Side-chain swaps in a minibinder against a bacterial DUF4065 domain-containing protein

Target sequence: MATVFDVAQYVRDKTGPISTIKLQKLVFYCKAWSLVWDEDPLFPEEVQAWANGPVVPALYAVHKGKFFCPEKFEQADVSRLTDAQKETIDAVLEAYSHLSPQGLVSLTHSEKPWIEARGGIPDYEICNKSISDASIAEYYSSIKV

Starting binder sequence: MKKKKNKKKTKRFEKDFLKLHVPLMTILLDLLAVITDPEEKKELEKDVEKILKALKKYFRKKR

Structure prediction before any mutation:
């Protein structure tokens, strides 16, 4: 099974330099559409509903304190990604990668998985509540055509 | 083989939809952010839902 580090490395290789906030949001949307299109969680690491949108804390631990995404993640091995997973990631990047980090944050703030996990906590407050795969799959299935 | 081809065709169609939906959503969210009156914001939210429904409706006609 791929890890979030494999996905993050593939994203970084495709996008070039991006902020760590943007990396986290793109990784989240990769999981979301993998759940919808492929019925595949893409990675097992937990997603949490942080103030600046969905975050994978295991990935955050590696880039903590950095504004720009590292060029290389030591734990990553992109050969763990299947062709189907790469196809999904590529499609997500085509749809989302042009948005600014703030644009991506605002988008996630408008979507049920983040909103419902926050449970009414104001946007600016700390929250470590999990966003479940079921919640993610349900919402993004509802907005697809 | 037929199932795989249909799934890939559906994924491409849905990717093309997202390439319209995502930027439209960001524009609409920016508009919502400048509205401070709660009643005007509620009215705009209803119009946003109509716009998004219309996008899906007309995009599906391409299938």
């Amino acid at each position: 099974m791929a890890t979030v580090f494999d996905v993050a490395q593939y994203v970084r290789d495709k996008t070039g330099p991006i902020s760590t906030i943007k990396l986290q949001k793109l990784v989240f949307y990769c999981k979301a559409w993998s759940l919808v299109w492929d019925e595949d969680p893409l990675f097992p690491e937990e997603v949490q509903a942080w103030a600046n949108g969905p975050v994978v804390p295991a990935l955050y631990a590696v880039h903590k304190g950095k504004f720009f995404c590292p060029e290389k993640f030591e734990q990553a091995d992109v050969s763990r990604l299947t062709d189907a997973q790469k196809e999904t990631i590529d499609a997500v990047l085509e749809a989302y990668s042009h948005l600014s980090p703030q644009g991506l944050v605002s988008l996630t703030h408008s979507e049920k998985p983040w909103i419902e996990a926050r449970g009414g906590i104001p946007d600016y407050e700390i929250c470590n509540k999990s966003i479940s795969d079921a919640s993610i799959a349900e919402y993004y299935s509802s907005i697809k055509v | 083989m037929k199932k795989k081809k249909n799934k890939k065709k559906t994924k491409r169609f849905e990717k093309d939809f997202l390439k319209l939906h995502v930027p439209l959503m960001t524009i609409l969210l920016d508009l919502l952010a400048v509205i401070t009156d709660p009643e005007e914001k509620k009215e705009l939210e209803k119009d946003v839902e109509k716009i998004l429904k219309a996008l899906k409706k007309y995009f599906r006609k391409k299938r």

All structures and binding outcomes here are computed predictions, with no experimental measurements behind them.

In trial 1, predicted affinity after swapping binder Arg60 to Met and Arg63 to Glu stood about level with that of the baseline, the best design so far and here the starting binder. Met60, in the second helix, lay against target Val145 as Arg60 had. The terminal Arg63 had only grazed Val145, so its replacement gave up little. Neither swap was kept.

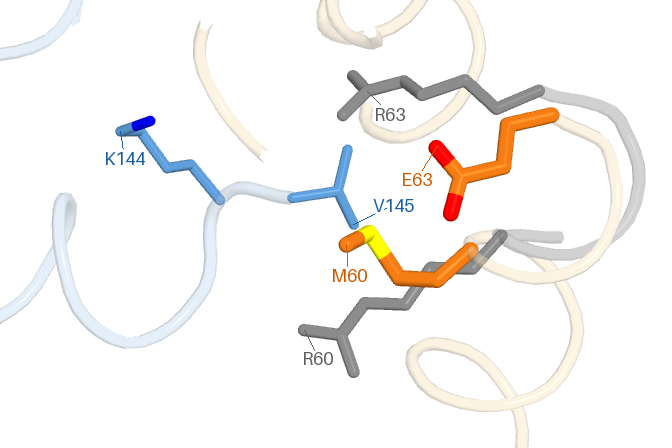
Arg60 to Met and Arg63 to Glu near target Lys144 and Val145, with old side chains gray, new ones orange and target residues blue. Throughout, dashed lines are the polar contacts of just the one model drawn; the text follows the consensus of the predictions, so the two can differ.

Bearing Lys19 to Val and Glu40 to Asp in trial 2, the binder was predicted to bind more strongly. In the first helix, Val19 gave up the lysine's salt bridge with target Glu94 but stayed against Ala95, a small nonpolar surface that plausibly suits valine. Position 40 had no lasting target contact with either residue. The swaps were not tested separately, and both entered the baseline.

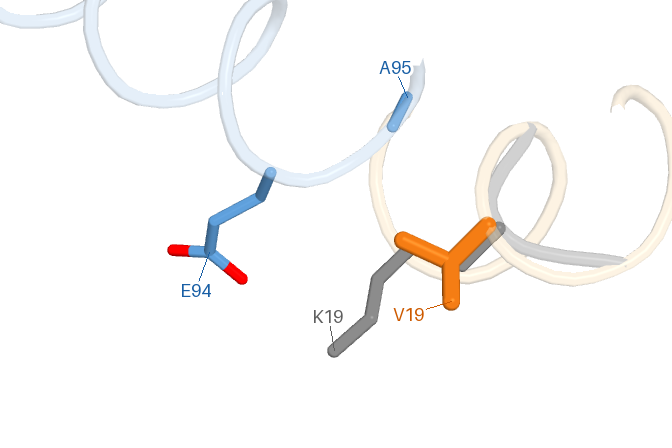
Lys19 to Val beside target Glu94 and Ala95.

With Glu14 to Arg and Met25 to Gln in trial 3, the modelled association seemed to improve. Arg14 still rested on target Trp37, though without the glutamate's hydrogen bond or its contacts with Lys144 and Val145. Met25 had scarcely reached target Leu107, whereas Gln25 packed against it and hydrogen-bonded to Glu111. Binder Lys11 also left target Trp37 and Asp38. Either swap could have contributed, and both were carried forward.

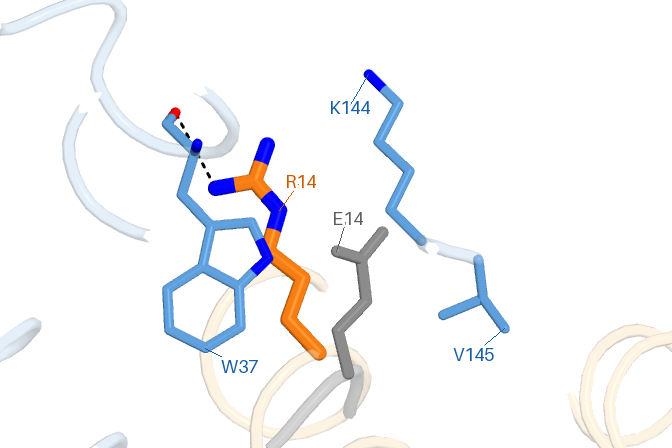
Glu14 to Arg with target Trp37, Lys144 and Val145.

Trial 4 compared Lys56 to Arg with the baseline, and predicted binding was stronger. In the second helix, Lys56 had hydrogen-bonded to the backbone of target Ser142 and touched Val145, while Arg56 lay across Ile143 and Val145. Binder Arg60 took over the bond to Ser142, and Arg63 engaged the side chain and backbone of Val145. The broader arginine may have helped settle this end of the binder against the target's tail. The swap was retained.

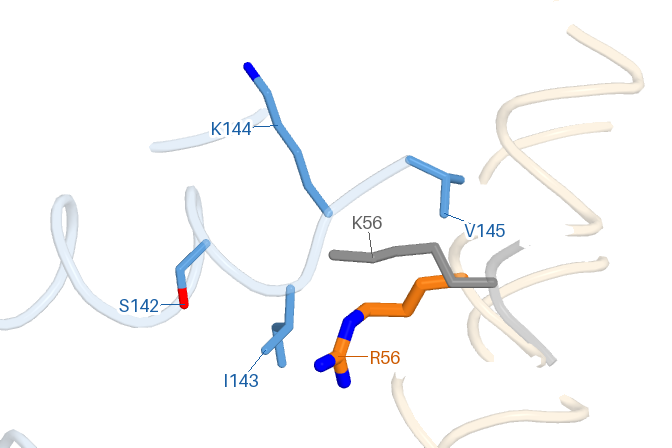
Lys56 to Arg alongside target Ser142, Ile143, Lys144 and Val145.

In trial 5, computed affinity after Lys11 to Arg and Phe13 to His remained close to the baseline's. Arg11 reproduced the lysine's packing and salt bridge with target Glu87. His13 only brushed target Val145, where Phe13 had packed, suggesting that this contact mattered little. The baseline was unchanged.

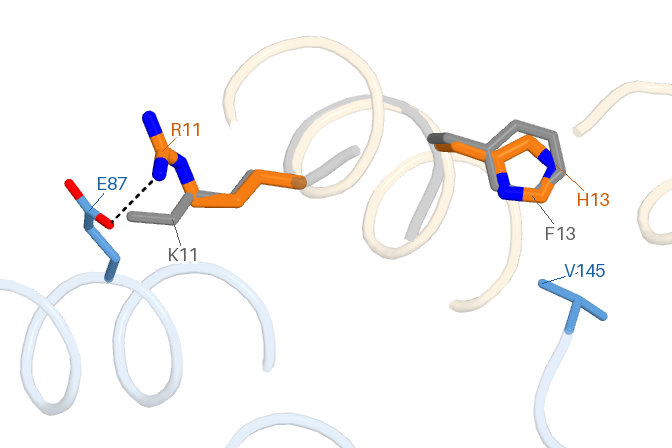
Lys11 to Arg and Phe13 to His, with target Glu87 and Val145.

Carrying Arg14 to Gln and Arg63 to Ile in trial 6, the binder was expected to bind less strongly. Gln14 added a hydrogen bond to target Trp37 and a contact with Lys144, but Ile63 lost the arginine's hold on Val145. Binder Lys15 also lost its salt bridge with target Glu94. The cost could not be assigned to either swap, and both were dropped.

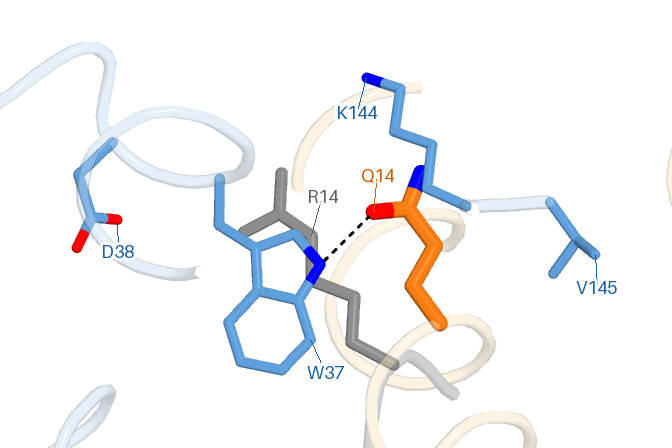
Arg14 to Gln among target Trp37, Asp38, Lys144 and Val145.

With Phe59 to Tyr and Arg63 to Ile in trial 7, the predicted association appeared to deteriorate. Tyr59 met target Val145 as Phe59 had, while Ile63, unable to donate a side-chain hydrogen bond, again made no stable contact. That loss was a plausible cause, although a penalty from the tyrosine hydroxyl could not be excluded. The pair was discarded.

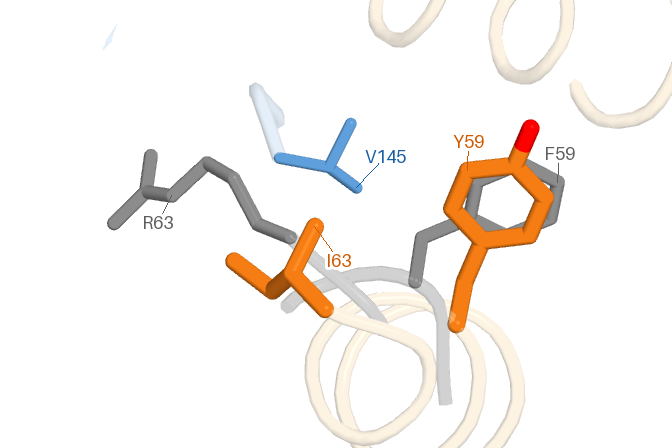
Phe59 to Tyr and Arg63 to Ile near target Val145.

Trial 8 set Lys8 to Ala and His21 to Phe against the baseline, and predicted binding was far weaker. The variant could not be placed reliably on the target. Lys8 had made no persistent contact and His21 had only skimmed target Ile143, so the old contacts did not explain the drop. Neither swap was adopted.

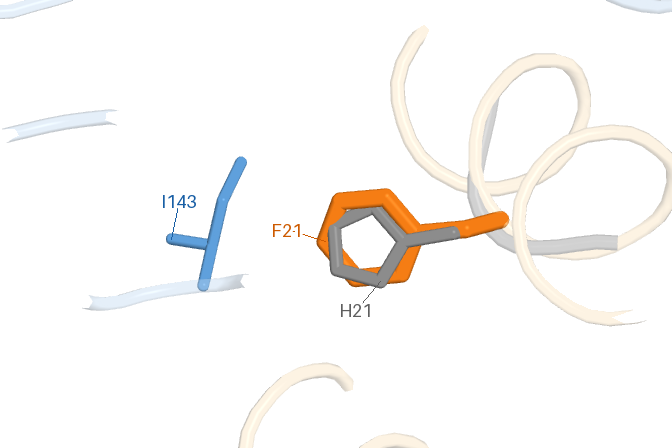
His21 to Phe near target Ile143.

In trial 9, predicted affinity after Lys11 to Arg and Phe17 to His fell far below the baseline's, and no dependable binding arrangement emerged. Because Arg11 had been tolerated in trial 5, suspicion fell on position 17, where a smaller, polar ring replaced the phenyl ring packed against target Val145. The baseline stood.

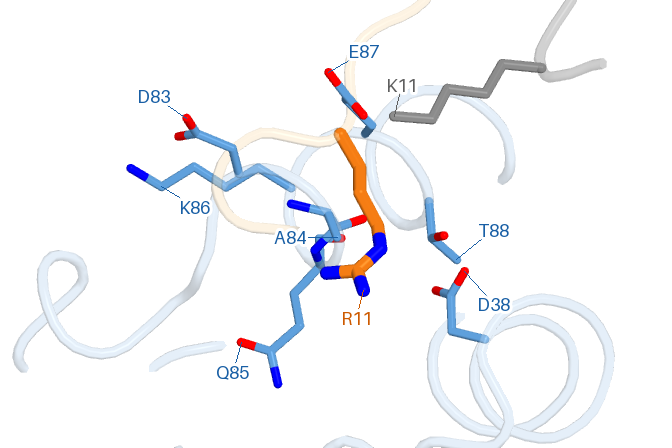
Lys11 to Arg, overlaid on the earlier design's pose, with target Asp38 and Asp83 through Thr88.

Bearing only Lys11 to Arg in trial 10, the binder was predicted to bind with essentially unchanged strength. Either positive side chain packed against target Glu87 and formed a salt bridge with it. This supported the inference that His17 had caused the preceding loss. Lys11 was retained.

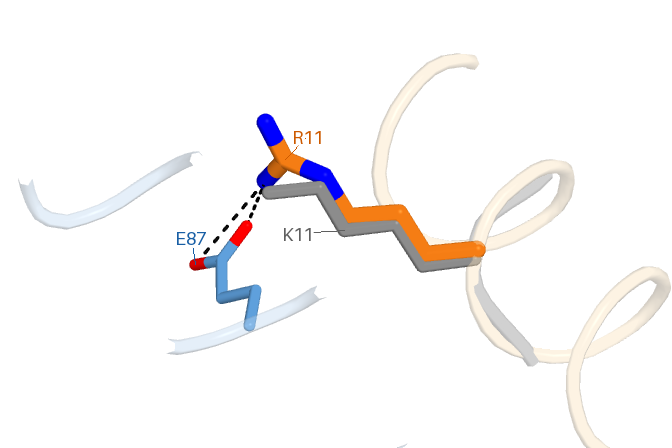
Lys11 to Arg beside target Glu87.

With Arg14 to Gln and Val34 to Gln in trial 11, the computed association seemed to weaken. Gln14 hydrogen-bonded to target Trp37 and reached Lys144 and Val145, and binder Lys11 gained contacts with target Trp37, Asp38 and Thr88. Position 34 made no steady contact before or after. The added contacts did not account for the decline, and neither swap was kept.

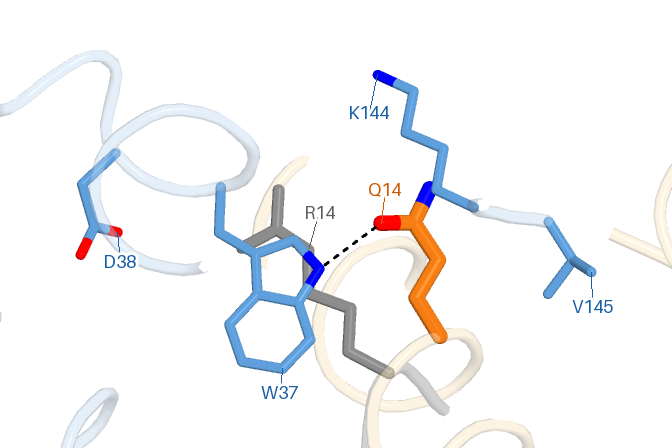
Arg14 to Gln with target Trp37, Asp38, Lys144 and Val145.

Trial 12 compared Phe17 to Tyr and Leu29 to Phe with the baseline, and predicted binding was much weaker, with no trustworthy model of the complex. Phe17 had rested on target Val145, and Leu29 on Leu107 and Ser110. A hydroxyl at the first site or a bulky ring at the second could have disturbed that packing. Both swaps were set aside.

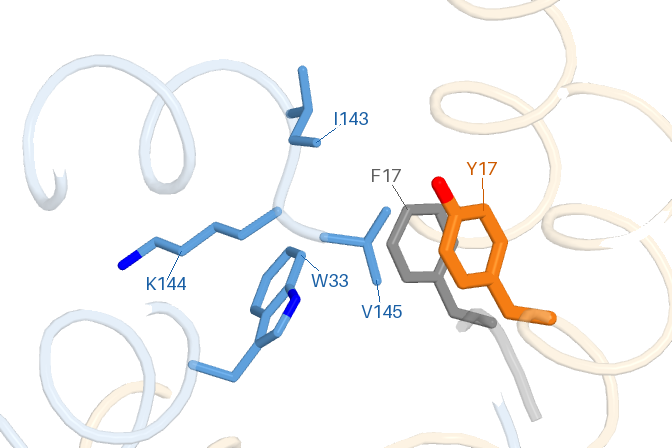
Phe17 to Tyr, overlaid on the earlier design's pose, with target Trp33, Ile143, Lys144 and Val145.

In trial 13, modelled affinity after Arg14 to Gln alone stood below that of the baseline. Gln14 kept contact with target Trp37 and added Val145, while binder Lys11 again paired with target Asp38. Arginine's advantage may lie in its positive charge, which can favor an aromatic ring and the neighboring Asp38, and which both glutamine and the original glutamate lack. This swap could also have explained the losses in trials 6 and 11. Arg14 stayed.

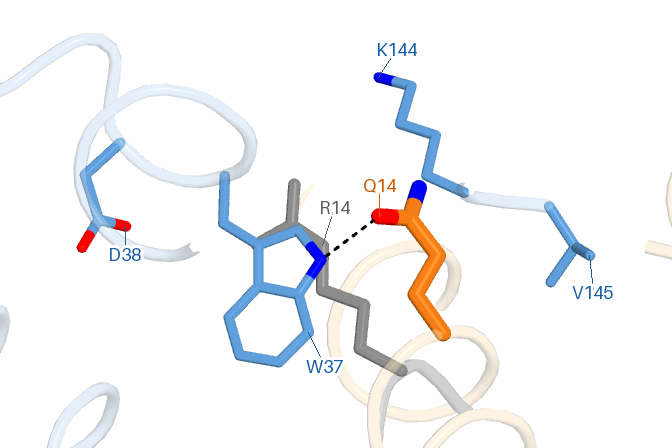
Arg14 to Gln near target Trp37, Asp38, Lys144 and Val145.

Carrying Val22 to Trp and Leu29 to Ile in trial 14, the binder was expected to bind far less strongly, and its position on the target was uncertain. Val22 had fitted against target Ala95 and Tyr96, where tryptophan may have been too large. Isoleucine's different branching could also have spoiled the fit of position 29 against target Leu107 and Ser110. Neither was carried forward.

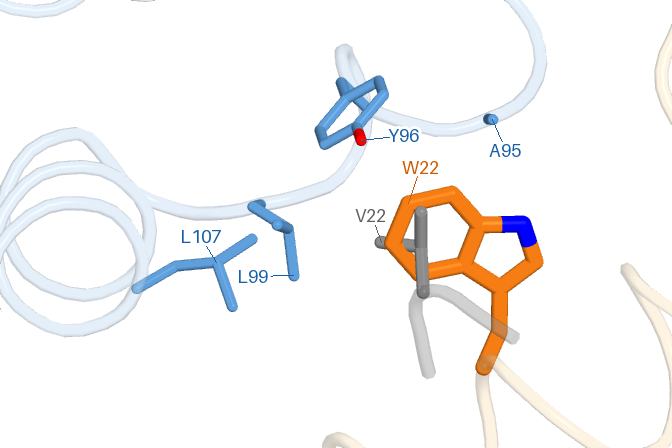
Val22 to Trp, overlaid on the earlier design's pose, with target Ala95, Tyr96, Leu99 and Leu107.

With Lys15 to Ala in trial 15, the predicted association seemed to hold. The short alanine lost the salt bridge with target Glu94 and most of the packing against it and Ala91. Binder Arg12 paired with Glu94 instead, which may have compensated. The baseline kept Lys15.

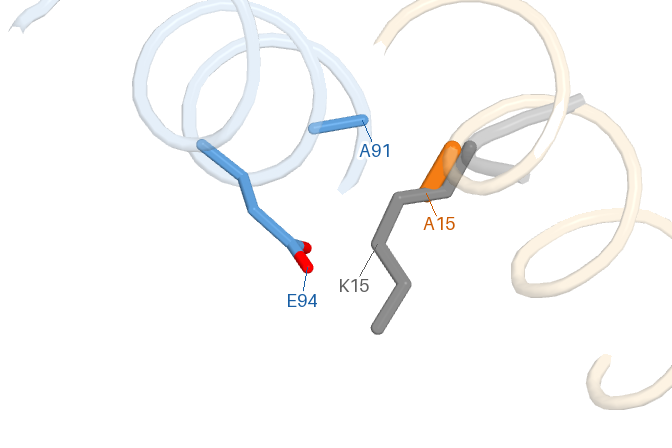
Lys15 to Ala beside target Ala91 and Glu94.

Trial 16 set His21 to Phe alone against the baseline, and predicted binding was far weaker, again without a reliable placement. This swap was therefore enough to account for trial 8. The histidine's faint contact with target Ile143 did not explain its importance, though its polarity or smaller size may have mattered. His21 was retained.

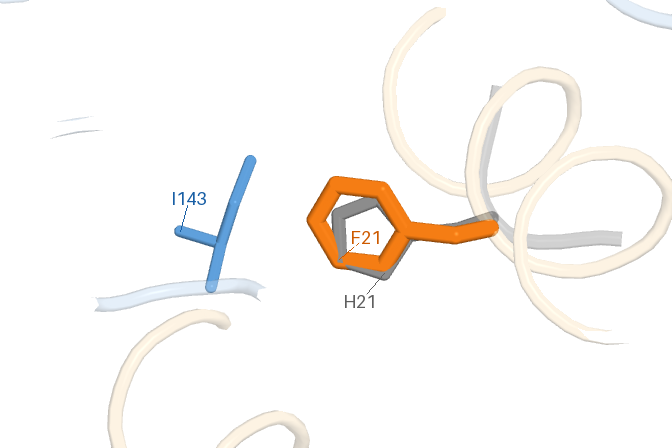
His21 to Phe beside target Ile143.

The best design overall came from trial 4 and combined Glu14 to Arg, Lys19 to Val, Met25 to Gln, Glu40 to Asp and Lys56 to Arg. It was predicted to bind far more strongly than the starting binder, with a confidently modelled interface.

Final binder sequence: MKKKKNKKKTKRFRKDFLVLHVPLQTILLDLLAVITDPEDKKELEKDVEKILKALRKYFRKKR

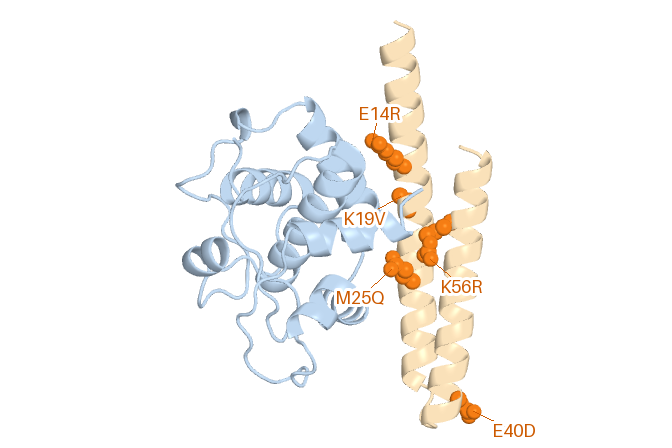
The final complex, with the target pale blue, the binder pale orange and side chains that differ from the start shown as orange spheres.

The predictions favored a first helix with a compact nonpolar face: binder Leu18 against target Trp33, Trp37, Ala95 and Tyr96, Val19 and Val22 against Ala95, and Leu29 against Leu107 and Ser110. Around it, they favored Arg14 on target Trp37 and accommodated Gln25 at Glu111 and either lysine or arginine at position 11 opposite Glu87. At the target's tail, the preferred design surrounded Val145 with binder Phe17, Phe59, Arg56, Arg60 and Arg63, the last two bonding to the target backbone. Binder positions 13 and 15 appeared more permissive.

The predictions argued most directly against Phe at position 21 and Gln at 14. Evidence from paired swaps also counselled against polar rings at 17, a bulky residue at 22, and replacing Leu29 or Arg63 in the final design.